User: The target is the XisI protein from a Nostoc species: MDRVDRYRQNVRDFLENFAADDPEAQLIFDNERDRYLVMHNGWRGEYRIYGCAMQLDLIEGKVWIQHNSTEIFIDRELIGRGVAPQDIVLGFRSPSVRERLAAALLKDVGNKP

The starting nanobody, numbered sequentially, is: EVQLLESGGGLVQAGDSLRLSCAASGRSLRYYAMGWFRQAPGKEREFVAAISYNGVNTYYADSVKGRFTISRDNAKNTVYLQMNSLKPEDTAIYYCAATRGAWRSPDEFARLAEYWGQGTQVTVSS

Predicted starting complex, target first:
């Protein structure tokens, strides 16, 4: 299994585990376009619970965290499943913020002996 | 159906310790933040402690900091509250609660809580 196929499996496994045994968590996987979502669709009494909990995409061999309304540390969960940290993109951040974060990591590495 | 069941309450004297447990059934709560709340007669429910889904972050009300410790065992689907140096002011019904939503305050945790236990009584006599 090549790396990108492994990442697809890791993403699907994570989201499936998150939604396990929860009839109000709906998995929506577009395997052809590499879009992987979990939606909350349910009720708390008379209050409607409807919205995206998480969205993960594969784009150009990397895992993009596009949305997270949960308290889950998605990056840590993906790393623990074997996704390389450099292959995780914080898609919920603007491109300029992502560039600053990448520059800060390189500066820290360059400053270490 | 998911149920949270608190246990370990009881009657103790000031200075004693108790350990509360909250066992979940019906579903794994490994992706849930867990919290403890308490309510004394005639008072509003107050936050006691919370722990992130992976146990890395813990949060405490100022009134219990240094005396209470929250922990979890995901293999047992259980969260604990170790209560040391108990005071009469700690007398209350203690409730556990669970949420998967991002929360930034105790009030938000309570609003986002998907599950609540029925509570366990802790009584601390002077």
């Amino acid at each position: 299994m090549d790396r990108v196929d492994r990442y697809r499996q890791n993403v699907r496994d994570f989201l499936e585990n998150f939604a396990a045994d929860d009839p109000e968590a709906q998995l929506i996987f577009d395997n052809e376009r590499d879009r992987y979502l979990v939606m909350h669709n349910g009720w708390r009494g008379e209050y409607r619970i409807y919205g995206c909990a998480m969205q993960l995409d594969l784009i150009e061999g990397k895992v993009w965290i596009q949305h997270n309304s949960t308290e889950i540390f998605i990056d840590r969960e993906l790393i623990g499943r074997g996704v390389a940290p450099q292959d995780i993109v914080l898609g919920f951040r603007s491109p300029s913020v992502r560039e600053r974060l990448a520059a800060a990591l390189l500066k820290d590495v360059g400053n270490k002996p | 159906e998911v149920q949270l069941l608190e246990s370990g309450g009881g009657l103790v004297q000031a200075g004693d310790s108790l350990r509360l447990s909250c066992a979940a059934s019906g579903r794994s709560l490994r992706y849930y933040a867990m919290g403890w709340f308490r309510q004394a007669p005639g008072k509003e429910r107050e936050f006691v402690a919370a722990i992130s889904y992976n146990g890395v972050n813990t949060y405490y009300a100022d009134s219990v900091k240094g005396r209470f410790t929250i922990s979890r065992d995901n293999a047992k689907n259980t969260v604990y509250l170790q209560m040391n140096s108990l005071k009469p002011e700690d007398t209350a019904i203690y409730y556990c609660a669970a949420t998967r939503g991002a929360w930034r305050s105790p009030d938000e945790f309570a609003r986002l809580a998907e599950y609540w236990g029925q509570g366990t009584q802790v009584t601390v006599s002077s």

Advisor: All structures and binding outcomes here are computed predictions, not measurements.

User: The binder's Arg27 forms a salt bridge with target Asp22, and its Tyr53 hydrogen-bonds to target Glu77 and the Phe73 backbone. Would R27K with Y53F change binding?

Advisor: Yes, it is predicted to be much weaker, and no reliable pose emerges. Losing the tyrosine hydroxyl or arginine's broad charged tip could be responsible.

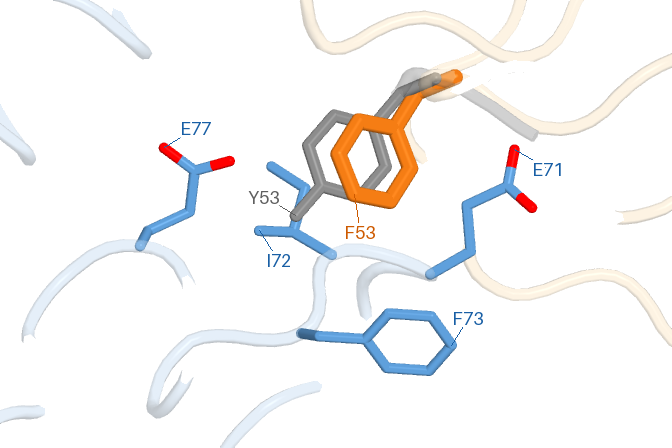
Y53F near target Glu71, Phe73 and Glu77, with old side chains gray, new ones orange and target residues blue. Each close-up shows one of several predicted models, with close polar atoms joined by dashes; a bond that most other predictions lack is treated as absent in the text.

User: Do S52N and Y53Q strengthen or weaken the complex? In CDR2, Ser52 grazes target Glu71, while Tyr53 lies against target Glu71, Ile72, Phe73 and Glu77.

Advisor: They weaken it greatly in the model, again leaving the pose uncertain. Glutamine can hydrogen-bond but probably cannot replace the ring's packing.

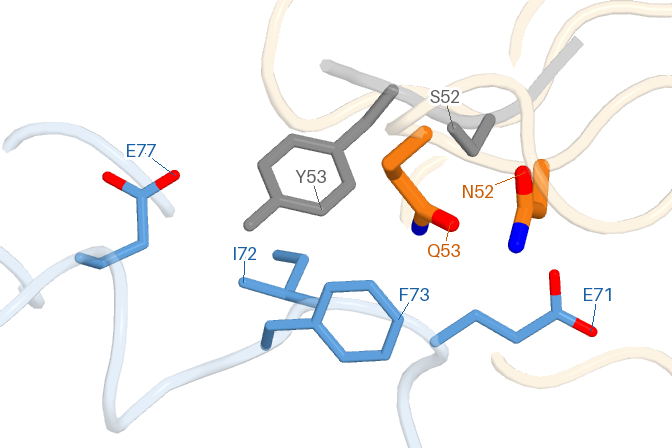
Y53Q and S52N near target Glu71, Ile72 and Phe73.

User: What's the likely effect of Y31W with G101H? Tyr31 in CDR1 rests on target Phe14, Asn17, Phe18 and Ile72; Gly101 in CDR3 skims target Ser69 to Glu71.

Advisor: Likely a gain in binding, and this mutant becomes the working design. Trp31 keeps those contacts, reaches target Glu77 and hydrogen-bonds to Asn17, while His101 packs against and hydrogen-bonds to target His40. The larger indole seems to cover the mostly hydrophobic patch better, though either mutation could contribute.

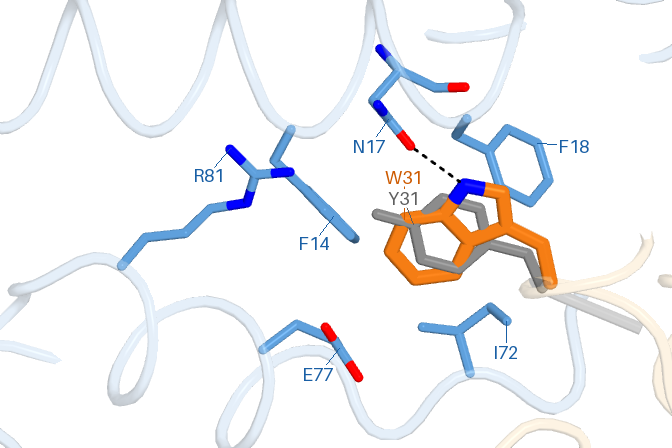
Y31W among target Phe14, Asn17, Phe18 and Ile72.

User: Ala33 contacts target Glu71, partly through a backbone hydrogen bond, and Asn54 leans on target Phe73. Would A33S with N54I bind any differently?

Advisor: Yes, more weakly by prediction. Ile54 still meets Phe73, but Ser33 hardly reaches Glu71, which now bonds to the backbone of the binder's Trp103 instead of positions 33 and 53. The loops may sit less well.

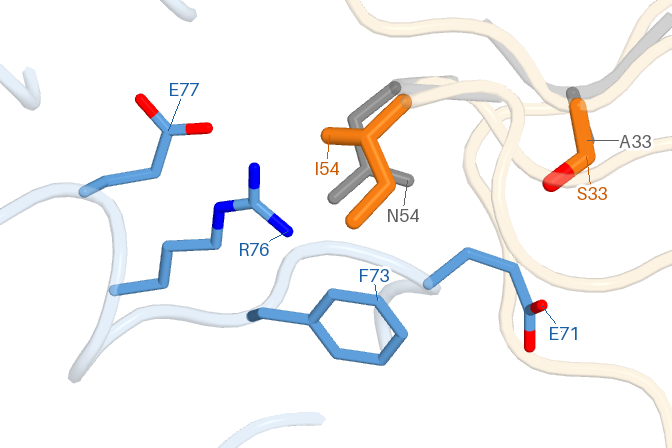
N54I and A33S near target Glu71 and Phe73.

User: Arg30 pairs with target Glu77 but lies near positive target Arg81. Arg100 packs on target Phe18 and pairs with Asp22. Do R30K and R100K strengthen or weaken the complex?

Advisor: They are predicted to strengthen it, and both join the working design. Lys100 keeps the Phe18 and Asp22 contacts, and the binder's Trp103 gains a hydrogen bond to target Glu71. Yet salt bridges from binder positions 27 and 30 disappear, so the contacts don't readily explain the gain.

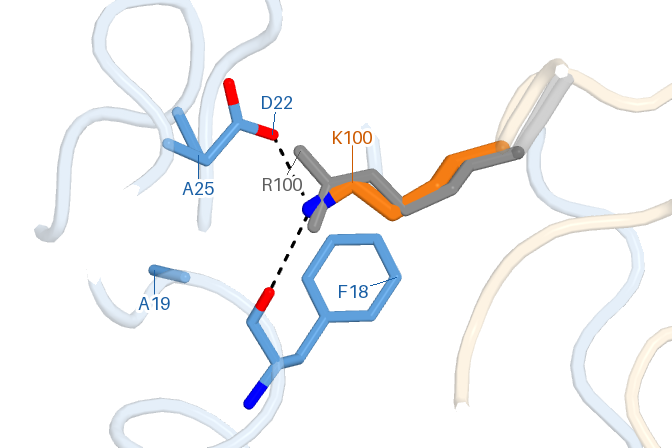
R100K near target Phe18 and Asp22.

User: What should M34R with E114Q do? Met34 has no lasting target contact; Glu114 in CDR3 pairs with target Arg44 but sits near target Glu24.

Advisor: A gain is expected, and both are carried forward. Gln114 packs against Glu24 and Arg44 and hydrogen-bonds to target Asp22, which also engages the binder's Arg27 and Tyr32. Binder Lys30 now bonds to target Asn17. Removing repulsion plausibly outweighs the lost salt bridge, though Arg34, with no steady contact, could act indirectly.

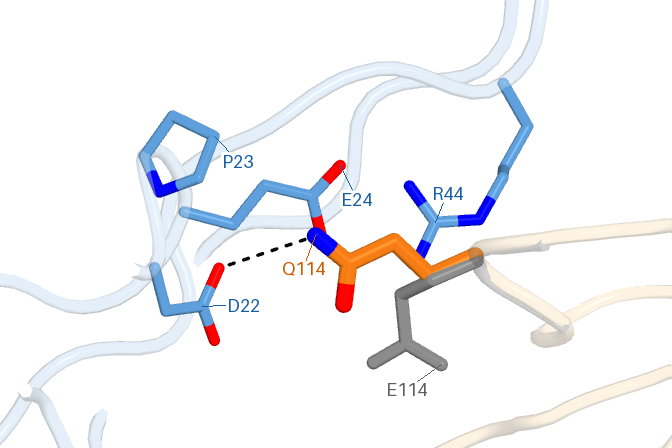
E114Q near target Asp22, Glu24 and Arg44.

User: Tyr53 still bonds to target Phe73 and Glu77, and Tyr115 brushes target Pro23. Would Y53D with Y115F alter binding?

Advisor: Yes, the model has it weaker than the working design. Asp53 only grazes target Glu71 and Ile72, and Phe115 makes no steady contact. A short acid probably suits this acidic neighborhood poorly.

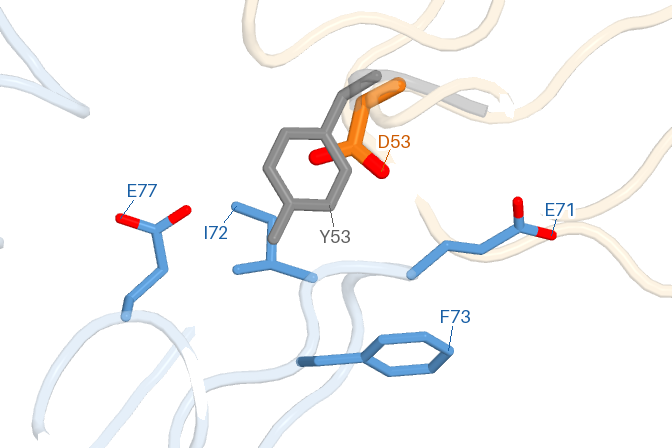
Y53D near target Glu71, Ile72 and Glu77.

User: Do W31Y and H101W tighten or loosen the complex? Trp31 hydrogen-bonds to target Asn17, and His101 rests against target His40.

Advisor: They loosen it in the prediction. Trp101 spreads across target Phe18, His40, Ala53 and Thr70, but Tyr31 loses the Asn17 bonds and the Glu77 contact. The added packing apparently fails to compensate.

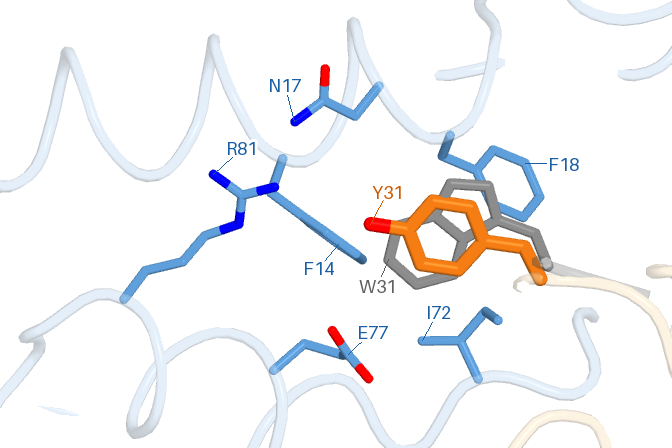
W31Y near target Asn17, Phe18 and Glu77.

User: What's the likely effect of S52F with Y53D? Ser52 is just within reach of target Glu71, and Tyr53 spans Glu71 to Glu77.

Advisor: Likely a loss. Phe52 packs on Glu71, but Asp53 retains only target Ile72, and the binder's Val56 leaves target Phe73. A ring next door seems no substitute for the tyrosine.

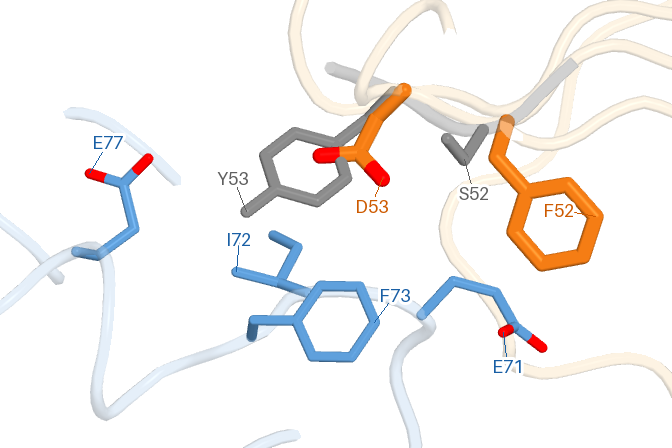
Y53D and S52F near target Glu71, Ile72 and Phe73.

User: Would Y53K with N54S make a difference? Tyr53 bonds to target Glu77, and Asn54 touches target Phe73.

Advisor: Yes, predicted binding is far weaker. Lys53 forms a salt bridge with Glu77, but positions 53, 54 and 56 all let go of Phe73. Matching the charge seems insufficient without the packing.

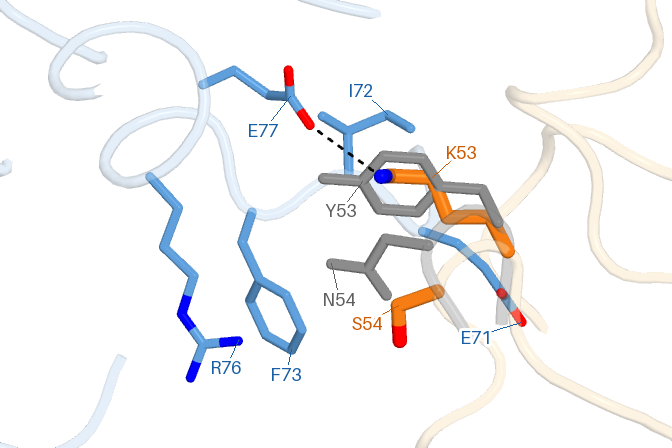
Y53K and N54S near target Phe73 and Glu77.

User: Trp31 covers target Phe14, Asn17, Phe18 and Ile72, and His101 meets target His40. Do W31F and H101T help or hurt?

Advisor: They hurt computed binding. Phe31 keeps that packing but has no donor for Asn17, and Thr101 scarcely reaches His40. Both smaller side chains may contribute.

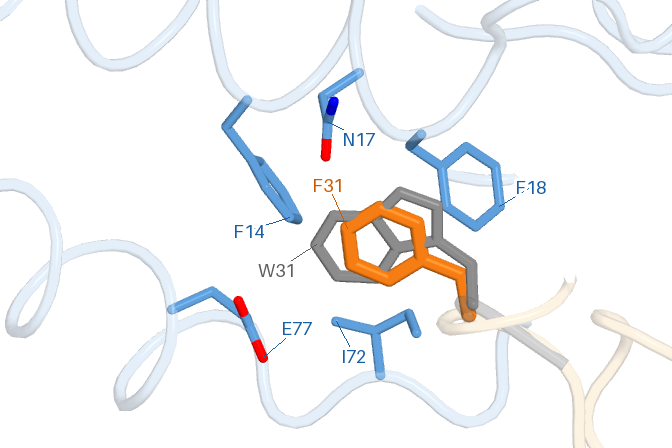
W31F among target Phe14, Asn17, Phe18 and Ile72.

User: What would Y53V with N54R do, given that Tyr53 and Asn54 both contact target Phe73?

Advisor: They would likely cause a large loss. Val53 touches only target Glu71, and Arg54 trades Phe73 for a salt bridge with target Glu77. Again, an ion pair appears not to replace the tyrosine's fit.

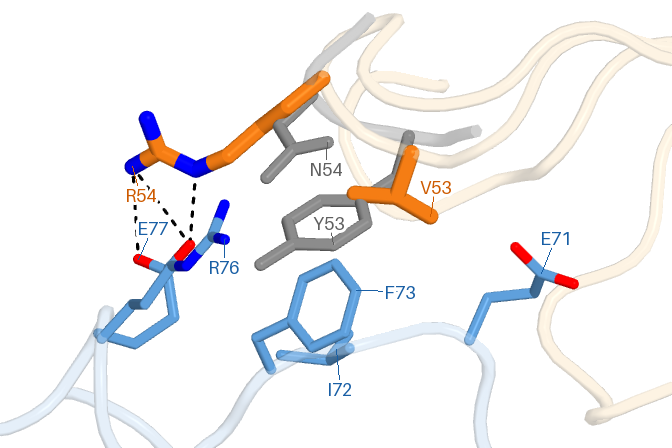
Y53V and N54R near target Glu71, Phe73 and Glu77.

User: Trp31 bonds to target Asn17, and Ala113's backbone bonds to target Arg44. Would W31F with A113L change binding?

Advisor: Yes, it is modelled as much weaker. The Asn17 bonds vanish. Leu113 keeps its backbone bond, but the binder's Leu112 loses Arg44, and its Tyr32 and Gln114 lose their bonds to target Asp22. The added bulk may shift this end of CDR3.

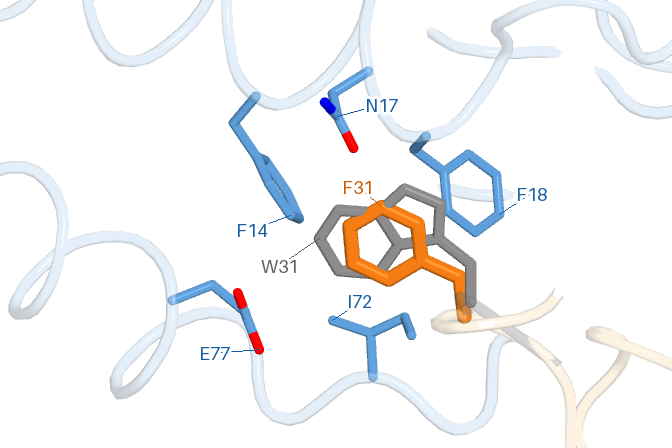
W31F near target Asn17 and Phe18.

User: Does reverting with W31Y and Q114E strengthen or weaken the complex? Trp31 bonds to target Asn17, and Gln114 to target Asp22.

Advisor: It weakens the predicted complex. Tyr31 drops the Asn17 bonds, and Glu114 regains the salt bridge to target Arg44 but again faces target Glu24. This supports the earlier readings without separating the two mutations.

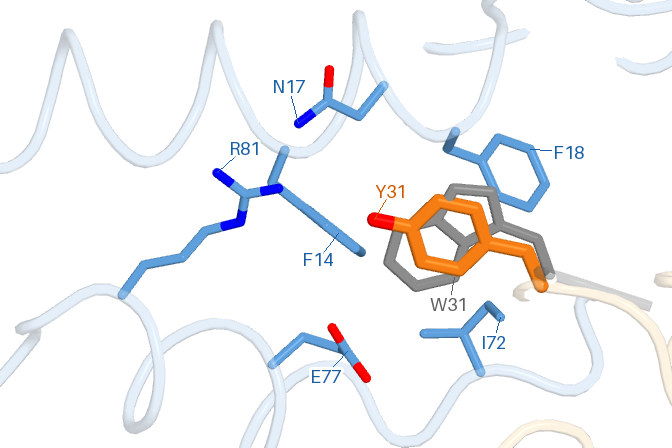
W31Y near target Phe14, Asn17 and Ile72.

User: What's expected from S52K with A113D? Ser52 lightly touches target Glu71, and Ala113's backbone holds target Arg44.

Advisor: A large predicted loss. Lys52 pairs with Glu71 and Asp113 keeps the backbone bond, but the binder's Asn54 and Val56 come off target Phe73. Larger, charged residues may displace the loops.

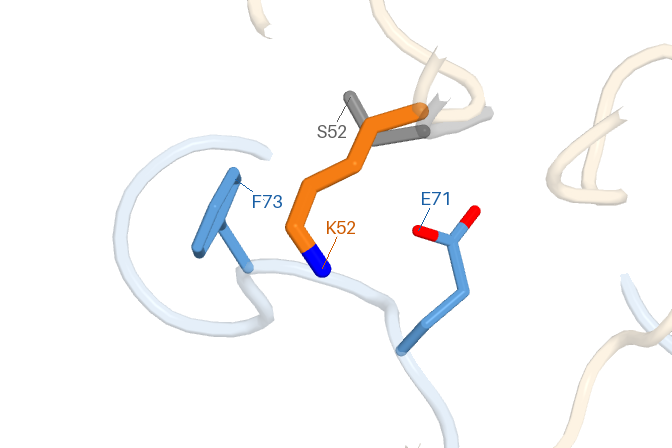
S52K near target Glu71 and Phe73.

User: Arg27 grips target Asp21 and Asp22, and Tyr32 hydrogen-bonds to Asp22. Would R27S with Y32W bind differently?

Advisor: Yes, more weakly in the model. Ser27 only brushes Asp21, and Trp32 packs on Asp22 without bonding. This acidic loop probably prefers a positive charge and well-placed donors.

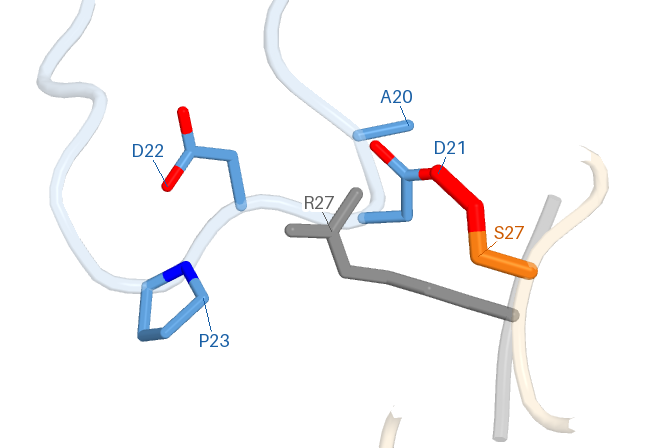
R27S near target Asp21 and Asp22.

User: Do Y53D and Q114S firm up or loosen the complex? Tyr53 bonds to target Phe73 and Glu77; Gln114 contacts target Asp22, Glu24 and Arg44.

Advisor: They are predicted to loosen it greatly. Asp53 keeps only target Ile72, Ser114 bonds only to Arg44, and the binder's Arg27 releases Asp22. Two separate anchors seem to suffer together.

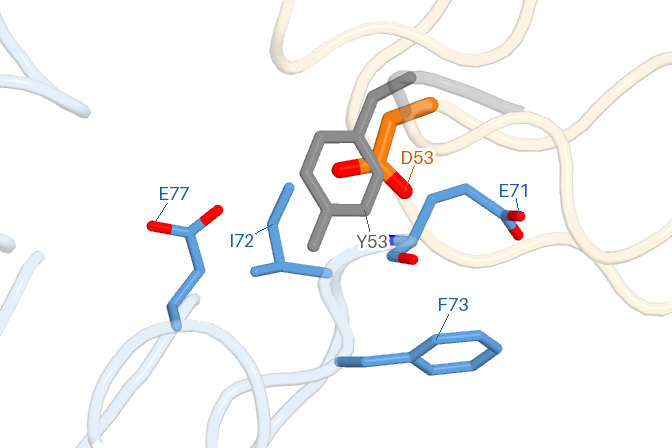
Y53D near target Ile72, Phe73 and Glu77.

User: What's the likely effect of K30D with K100L? Lys30 bonds to target Asn17, and Lys100 pairs with target Asp22.

Advisor: Likely a large loss. Asp30 has no stable contact, while Leu100 packs on target Phe18 and His40 but cannot form the salt bridge. Giving up two positive charges is probably costly against this acidic surface.

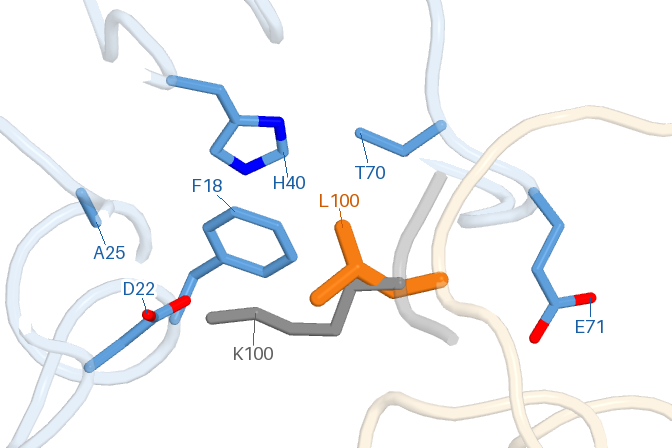
K100L near target Phe18, Asp22 and His40.

User: Leu112's backbone bonds to target Arg44, and Tyr115 grazes target Pro23. Would L112F with Y115F change binding?

Advisor: No, the prediction is essentially unchanged, so the working design stays. Phe112 keeps the bond and adds packing on target Tyr47 and Ile49, while Phe115 has no lasting contact. These edge contacts may matter little, or offset each other.

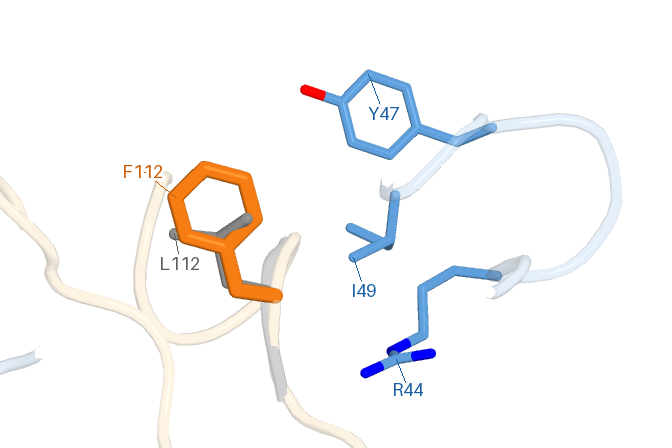
L112F near target Arg44, Tyr47 and Ile49.

User: Which design is best overall?

Advisor: The one carrying R30K, Y31W, M34R, R100K, G101H and E114Q, predicted to bind far better than the start, with a confidently modelled interface: EVQLLESGGGLVQAGDSLRLSCAASGRSLKWYARGWFRQAPGKEREFVAAISYNGVNTYYADSVKGRFTISRDNAKNTVYLQMNSLKPEDTAIYYCAATKHAWRSPDEFARLAQYWGQGTQVTVSS

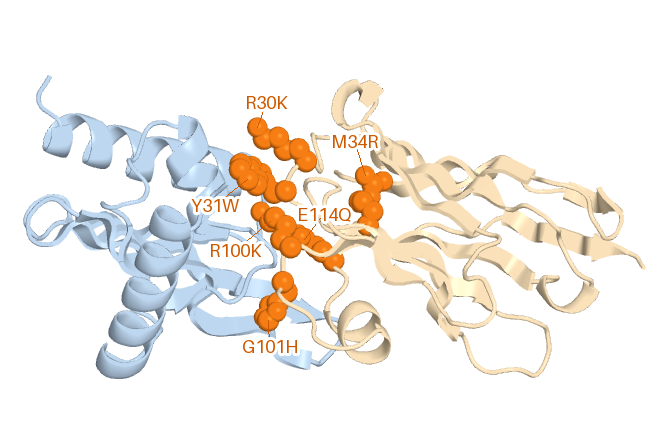
The final complex, with the target pale blue, the binder pale orange and changed side chains as orange spheres.

User: What does this target want from a binder?

Advisor: The predictions favor two aromatic anchors: tryptophan at binder position 31, covering target Phe14, Phe18 and Ile72 while bonding to Asn17, and tyrosine at 53, packing by target Glu71 and Ile72 while bonding to Phe73 and Glu77. Around target Asp22, they favor the binder's positive Arg27 and Lys100, with neutral donors Tyr32 and Gln114. Binder Lys30 reaches target Asn17, His101 meets target His40, and the backbone at 112 and 113 holds target Arg44.

They disfavor replacing either anchor, placing acids at binder positions 30, 53 or 114, enlarging 52 or 113, and trading packing on target Phe73 for a salt bridge. Because the mutations come in pairs, each single-position preference remains an inference.